# Designing a nanobody against a Nocardioides immunity protein

The target is a contact-dependent growth inhibition system immunity protein from Nocardioides, or possibly one domain of it.

Target sequence: MEAELLRQLMAAYFHEDFQDVYGGVWETIDAFVADDPAESVLLPDEIAAVLAEFPTEEATAGYVISLGCCYQPQPNDGGYRGWLAEIARRVSSAVGGARPV

Starting nanobody, numbered sequentially like the target: QVQLQESGGGLVQAGGSLRLSCAASGITFSTNAIAWYRQTPGKQRERIAIIFSSGKIKYVDSVKGRFTISRDDAKNTMYLQMNSLIPEDTAVYYCNLIIYTRYERLNFWGRGTQVTVSS

Here is the predicted structure of the unmutated complex.
């Protein structure tokens, strides 16, 4: 499994201070996208592959934690799988706008 | 090249005050997170105060209310004002600069300055 962008997001952004550095979960996603929008276009595809490879919440959580993620999504908010899906949706919206030629 | 240089350490009596300074060259404090750590022999280095790039400030409970971290962006210098010192504050104090990149968290450290609080 090669999920390099997801690894960067979890290891380099969702560290123990992420709320103090970025402001919160979604502000952290916004910072990740803003730092390299062109590369971030690929993140939704990586997430889709991860969700397919790890079809249960427990397997997904184990994988994401292994990448260095310090944020723990709550079960009431959809857990790790729900969180990853929402990341993919938000990133697709942020980078999928109109592109003039 | 990034360089951090601490000053202001020394011997002080319990109840006294001390002000540490950390001057930076090769990088600015205003766009990065900056912190003070301390270390006693045989223990891991402990972060005691931080100013995040957002401007948010945090302290560990053991120094809250007694220590104040601040920065002077015009002088590219960070400070730690230490009041009501107790012997348990005896340690080497380190200046730390943290850069958050897309790939990693970069840490730069000063050489440390000894603070000794006598009873």

All structures and outcomes here are model predictions, untested by experiment.

## p.Arg102Tyr

The predicted effect of p.Arg102Tyr, in the nanobody's CDR3, is negative. Arg102 forms a salt bridge with the target's Glu39, hydrogen-bonds to Gln8, Ser40 and the Phe32 backbone, and packs against Tyr13, Phe32 and Asp36. Tyrosine lacks the charge and multiple hydrogen-bond donors this site seems to need, and the design finds no reliable binding position.

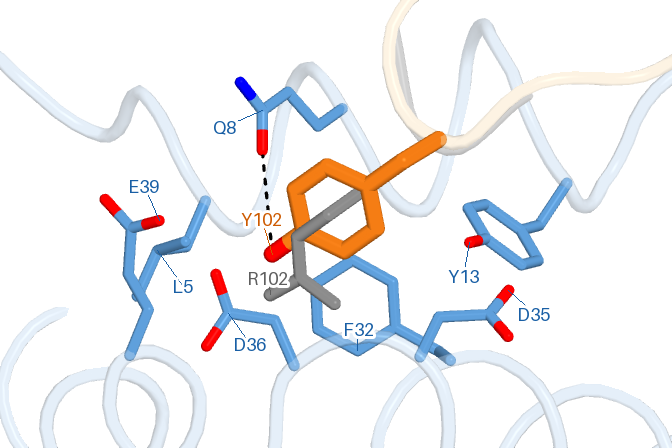
The p.Arg102Tyr substitution near target Gln8, Tyr13, Phe32 and Glu39, with the old side chain gray, the new one orange and target residues blue. Here and below, any dashes link polar atoms that lie close in one sampled model; the discussion ignores those that don't recur across predictions.

## p.Ser54Asn and p.Tyr100Leu

Together, p.Ser54Asn in CDR2 and p.Tyr100Leu in CDR3 are predicted to be strongly deleterious. Ser54 only grazes the target's Asp20, while Tyr100 rests against His15 and Val21. Leucine keeps hydrophobic character without the ring, but the complex is too uncertain to show which substitution matters.

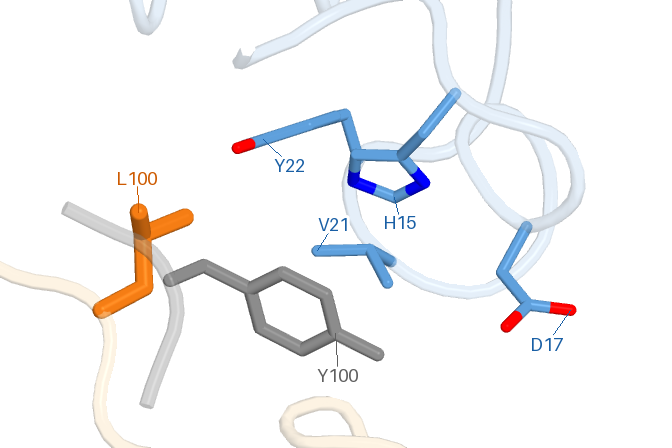
The p.Tyr100Leu substitution, laid onto the earlier design's pose, near target His15 and Val21.

## p.Tyr100Ser

On its own, p.Tyr100Ser has a negative predicted effect. Serine is probably too short to cover the target's His15 and Val21, and no dependable pose emerges.

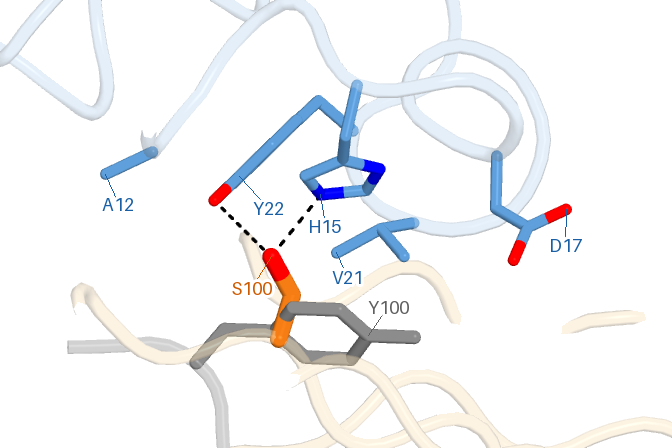
The p.Tyr100Ser substitution beside target His15, Asp17 and Val21.

## p.Phe52Lys and p.Tyr100Asp

Pairing p.Phe52Lys with p.Tyr100Asp is predicted to be strongly deleterious. Phe52, in CDR2, lies against the target's Asp17, Asp20 and Val21. Both aromatic rings touching Val21 give way to charged groups, and the nanobody no longer docks convincingly.

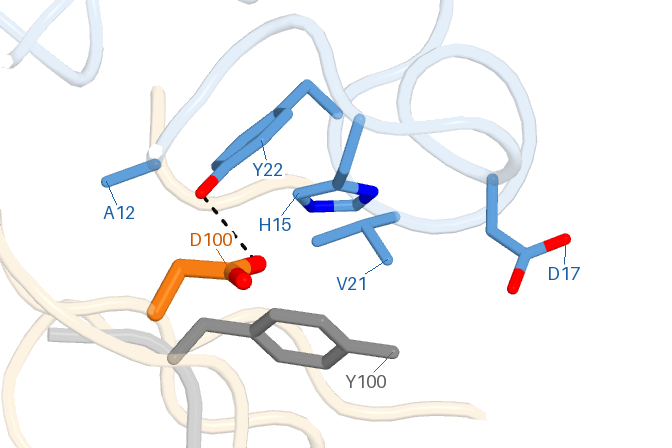
The p.Tyr100Asp substitution near target Ala12, His15 and Val21.

## p.Lys58Val, p.Tyr103Gly and p.Arg105Lys

For p.Lys58Val, p.Tyr103Gly and p.Arg105Lys, the predicted effect is negative. Valine gives up a CDR2 salt bridge to the target's Asp20, and glycine removes a CDR3 ring from Gln8. Lysine keeps the charge that Arg105, also in CDR3, offers Glu16 and Asp17, but with fewer hydrogen-bond donors. Any of these could contribute to the uncertain pose.

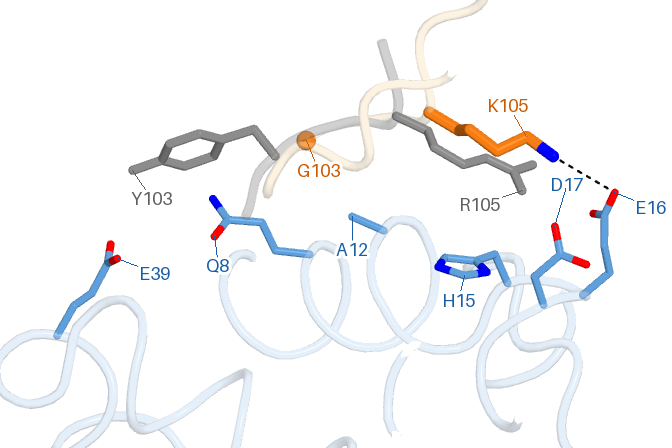
The p.Tyr103Gly and p.Arg105Lys substitutions near target Gln8, Glu16 and Asp17.

## p.Tyr100Asp

Alone, p.Tyr100Asp is predicted to be beneficial, and this design becomes the current lead. Asp100 merely brushes the target's His15, so the gain may arise elsewhere. The nanobody's framework Arg47 adds a salt bridge to Glu16, Tyr103 a backbone hydrogen bond to Arg7, and Arg105 a hydrogen bond to His15. Meanwhile, Arg102 loses its bond to Gln8, and Arg105 its bridge to Glu16.

The result also points to Lys52 as the liability in the earlier pairing with Asp100.

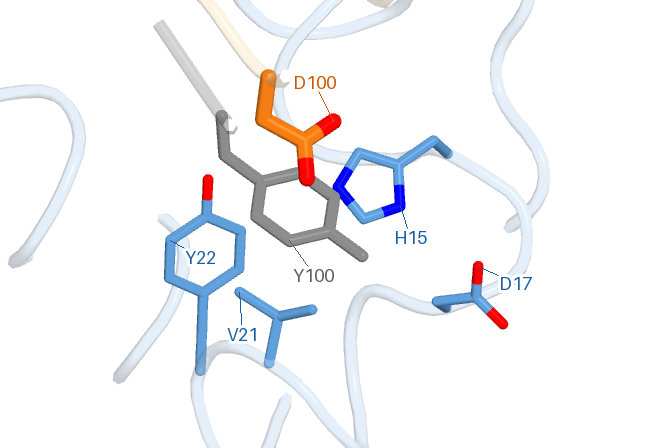
The p.Tyr100Asp substitution beside target His15, Asp17, Val21 and Tyr22.

## p.Asp100Tyr and p.Arg105Tyr

Combining p.Asp100Tyr with p.Arg105Tyr has a strongly negative predicted effect, with no trustworthy pose. Position 100 simply returns to its starting residue, so suspicion falls on Tyr105. It cannot replace the salt bridge to the target's Asp17 that Arg105 makes while hydrogen-bonding to His15.

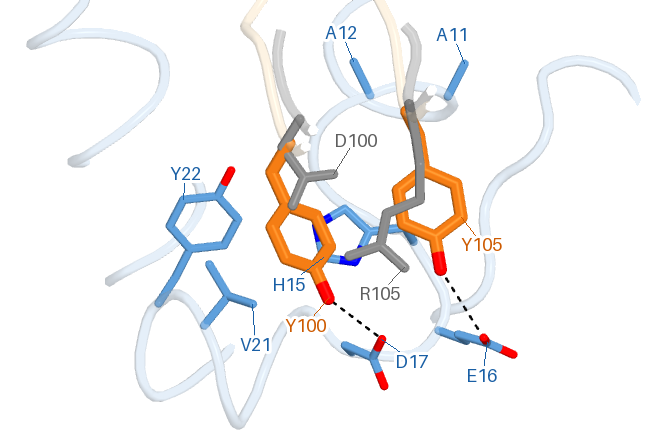
The p.Arg105Tyr and p.Asp100Tyr substitutions near target His15, Glu16, Asp17 and Val21.

## p.Lys56Ser, p.Tyr103Pro and p.Glu104Asp

The design with p.Lys56Ser, p.Tyr103Pro and p.Glu104Asp is predicted to be strongly deleterious. Serine removes a CDR2 salt bridge to the target's Asp20. In CDR3, proline replaces a residue contacting Arg7 and Gln8, and aspartate shortens one that hardly reaches Ala12. The modelled complex is too unreliable to separate these effects.

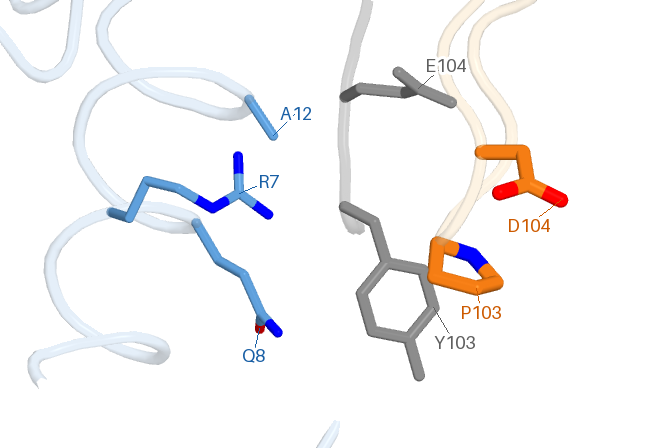
The p.Tyr103Pro and p.Glu104Asp substitutions, laid onto the earlier design's pose, near target Arg7, Gln8 and Ala12.

## p.Ile34Val, p.Asp100Tyr and p.Tyr103Pro

With p.Ile34Val, p.Asp100Tyr and p.Tyr103Pro, the predicted effect is positive, and all three enter the current lead. Position 34, in CDR1, makes no lasting target contact with either residue. Tyr100 again covers the target's His15 and Val21, while Pro103 keeps the packing on Gln8 but loses the backbone bond to Arg7.

Elsewhere in the nanobody, Arg102 regains its hydrogen bond to Gln8 and adds a backbone bond to Tyr13, and Lys56 packs against Asp20. The Arg47 bridge to Glu16 and the Arg105 bond to His15 disappear. Proline restricts the backbone and may help shape CDR3, though its contribution is not isolated.

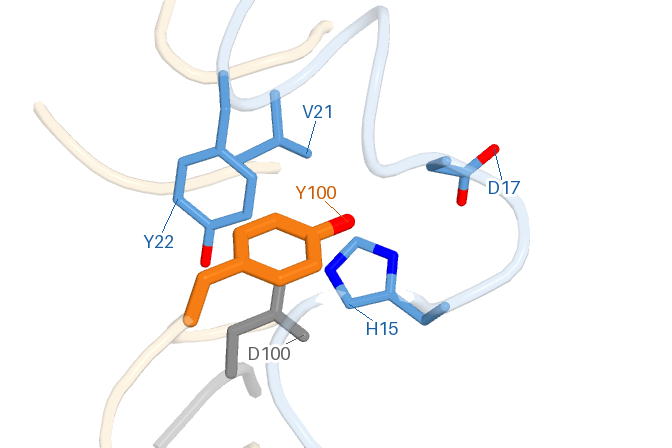
The p.Asp100Tyr substitution beside target His15, Val21 and Tyr22.

## p.Lys58Arg and p.Glu104Asp

The conservative pair p.Lys58Arg and p.Glu104Asp is predicted to be beneficial and joins the current lead. Arg58 keeps the salt bridge to the target's Asp20 and adds packing against it. Asp104 forms a salt bridge with Arg7, where the longer glutamate only skimmed Ala12. Either or both could explain the gain.

Pro103 and Asp104 now coexist in a favorable design, which casts suspicion on Ser56 in the earlier triple substitution, although the backgrounds differ.

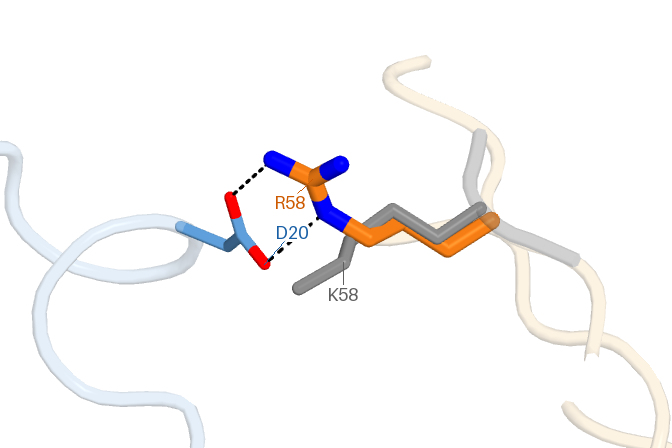
The p.Lys58Arg substitution beside target Asp20.

## p.Arg58Ser and p.Asp104Leu

The predicted effect of p.Arg58Ser with p.Asp104Leu is strongly negative. Neutral side chains cannot sustain the salt bridges to the target's Asp20 and Arg7, which plausibly explains why no credible pose remains.

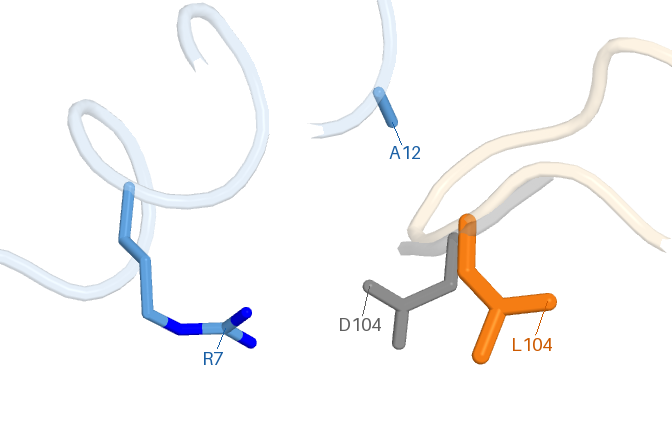
The p.Asp104Leu substitution near target Arg7 and Ala12.

## p.Arg105Tyr

As a single substitution, p.Arg105Tyr is predicted to be strongly deleterious. In the current lead, Arg105 lies against the target's Ala12 and His15 and pairs with Glu16. Tyrosine again leaves the docking uncertain, suggesting that a neutral ring is a poor match for this acidic loop.

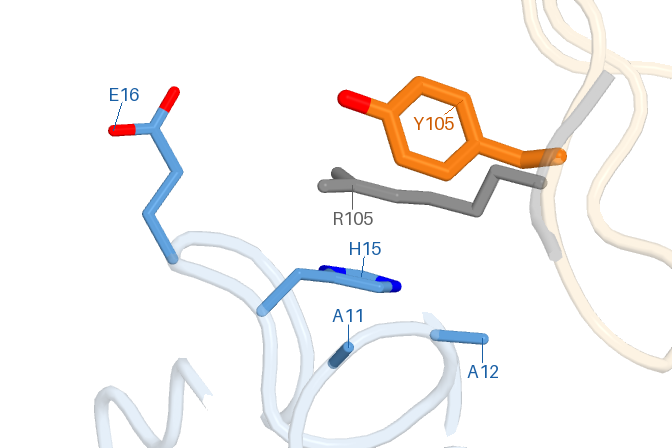
The p.Arg105Tyr substitution near target Ala12, His15 and Glu16.

## p.Tyr100Phe, p.Pro103Thr and p.Asp104Glu

Making p.Tyr100Phe, p.Pro103Thr and p.Asp104Glu together has a strongly negative predicted effect. The ring on the target's His15 and Val21 loses its hydroxyl, the residue on Gln8 becomes more flexible, and the acid facing Arg7 grows longer. Each change looks modest, and without a reliable pose the cause stays unresolved.

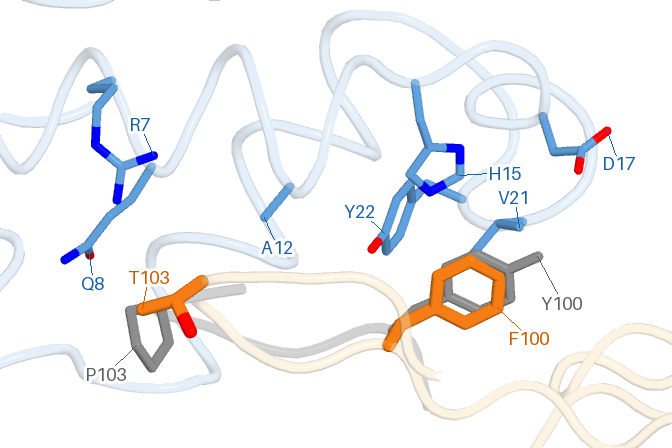
The p.Tyr100Phe and p.Pro103Thr substitutions near target Gln8, His15 and Val21.

## p.Arg58Met

By itself, p.Arg58Met is predicted to be strongly deleterious. Methionine is long and flexible but uncharged, and it scarcely meets the target's Asp20, where arginine both packed and formed a salt bridge. Length alone appears insufficient at this position.

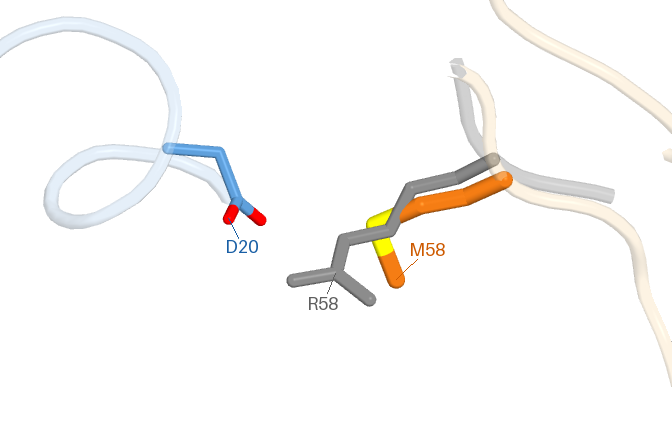
The p.Arg58Met substitution beside target Asp20.

## p.Thr101Glu and p.Pro103Ile

For p.Thr101Glu plus p.Pro103Ile, the predicted effect is strongly negative. Thr101, in CDR3, lightly touches the target's Ala12, Tyr13 and Asp35. Glutamate keeps no steady contact, perhaps because Asp35 repels it, and Ile103 only grazes Gln8 and Ala12.

Between them, the nanobody's Arg102 loses its hydrogen bonds to Gln8 and Tyr13 and its packing on Asp35. Its neighbors may matter largely through how they position it.

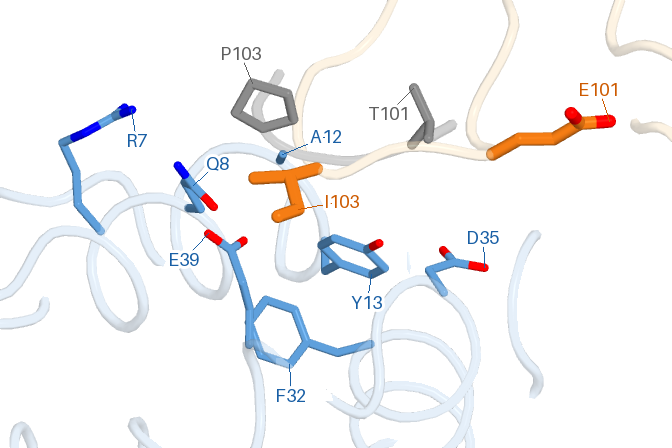
The p.Pro103Ile and p.Thr101Glu substitutions near target Gln8, Ala12, Tyr13 and Asp35.

## p.Arg58Tyr, p.Tyr100Ser and p.Thr101Ser

The combination of p.Arg58Tyr, p.Tyr100Ser and p.Thr101Ser is predicted to be strongly deleterious, and its pose is unreliable. It removes a charge facing the target's Asp20, the ring on His15 and Val21, and a methyl group beside the nanobody's Arg102. The first two echo earlier unfavorable single substitutions, so little can be concluded about Ser101.

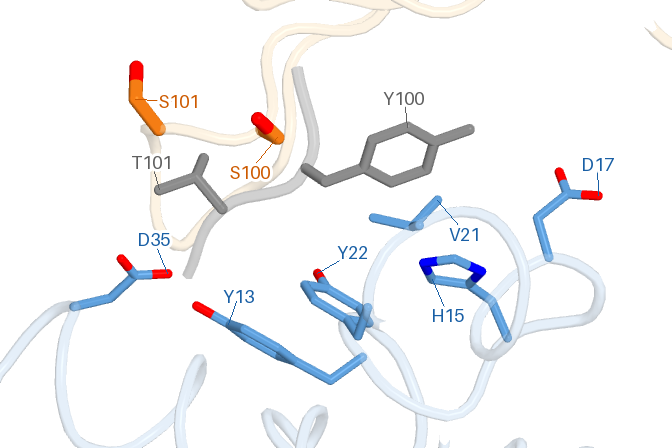
The p.Tyr100Ser and p.Thr101Ser substitutions, laid onto the earlier design's pose, near target Tyr13, His15, Val21 and Asp35.

## p.Tyr100Gly and p.Asp104Met

With p.Tyr100Gly and p.Asp104Met, the predicted effect is strongly negative. Glycine offers no side chain to the target's His15 and Val21 and may loosen CDR3, while methionine has no charge for Arg7. Either could underlie the loss of a well-defined complex.

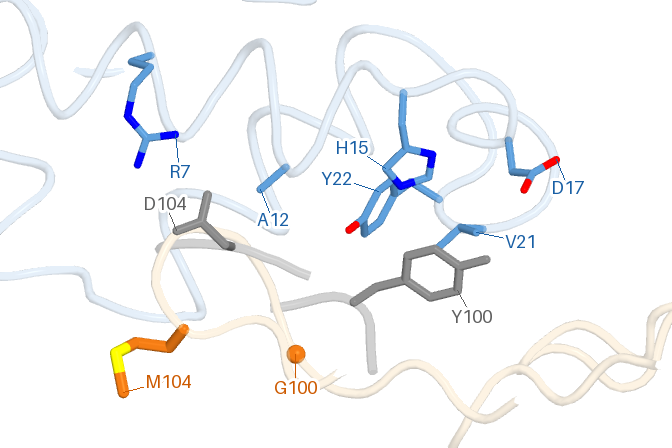
The p.Tyr100Gly and p.Asp104Met substitutions, laid onto the earlier design's pose, near target Arg7, His15 and Val21.

## p.Arg102Phe

The substitution p.Arg102Phe is predicted to be strongly deleterious. Phenylalanine packs against the target's Gln8 and Tyr13 but gives up arginine's hydrogen bonds and its salt bridge to Glu39. The nanobody's Asp104 also loses Arg7, and Arg105 leaves Ala12 and His15. New contacts from Tyr100 and Arg105 to Asp17 apparently do not compensate.

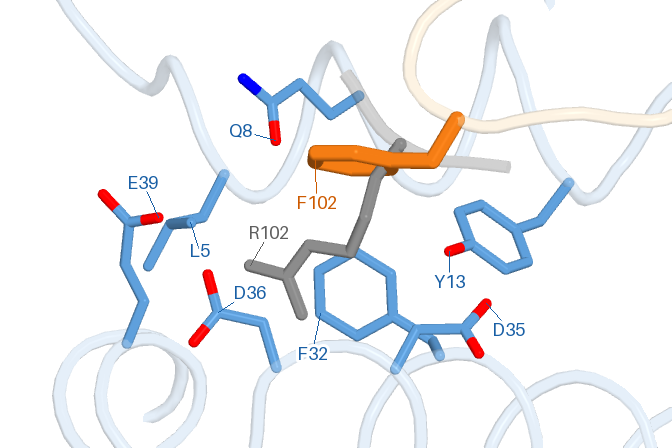
The p.Arg102Phe substitution near target Gln8, Tyr13, Phe32 and Glu39.

## p.Ser54Asn and p.Pro103Tyr

Together, p.Ser54Asn and p.Pro103Tyr have a strongly negative predicted effect. Asn54 gains hydrogen bonds to the target's backbone at Asp20 and Val21, and Tyr103 recovers its backbone bond to Arg7 while still packing on Gln8. However, the nanobody's Arg102 loses its backbone bond to Tyr13 and its packing on Asp35, as it did in the design with Ile103. This hints that proline helps seat Arg102, though Asn54 may also carry a cost.

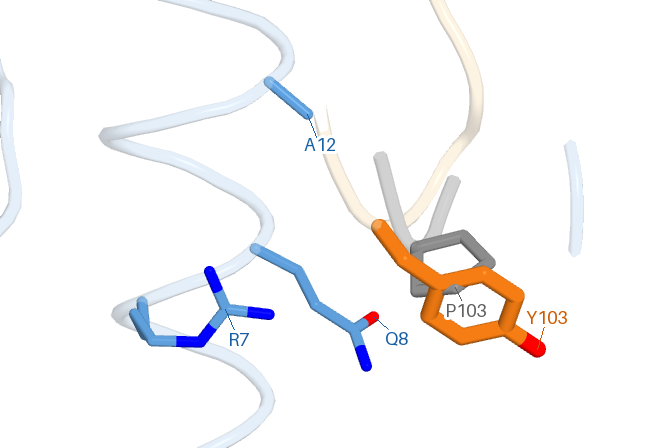
The p.Pro103Tyr substitution near target Arg7, Gln8 and Ala12.

## The final design and what the target wants

The best design carries p.Ile34Val, p.Lys58Arg, p.Tyr103Pro and p.Glu104Asp. It is predicted to be far better than the starting nanobody, with moderate confidence in its modelled interface.

Final sequence: QVQLQESGGGLVQAGGSLRLSCAASGITFSTNAVAWYRQTPGKQRERIAIIFSSGKIRYVDSVKGRFTISRDDAKNTMYLQMNSLIPEDTAVYYCNLIIYTRPDRLNFWGRGTQVTVSS

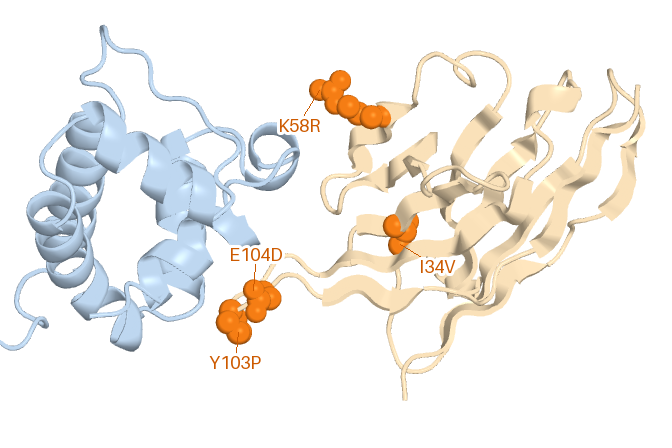
The final complex, with the target pale blue, the nanobody pale orange and side chains that differ from the start as orange spheres.

The predictions favor positive charges facing this target's acidic residues. Arg102 anchors CDR3 through the target's Glu39 and a surrounding hydrogen-bond network, while Arg105 pairs with Glu16 and framework Arg47 with Asp17. In CDR2, Lys56 and Arg58 both engage Asp20. The favored design also offers a short acid, Asp104, to the target's Arg7.

Alongside these charges, it places the rings of Phe52 and Tyr100 against the target's Val21, although aspartate at 100 is also favorable in the starting background. Thr101 and Pro103 flank the anchoring arginine and may hold it in place.

The predictions argue against aromatic replacements at nanobody positions 102 and 105, an uncharged residue at 58, lysine at 52 and serine at 100. They also caution against gaining hydrogen bonds elsewhere at the expense of Arg102's contacts.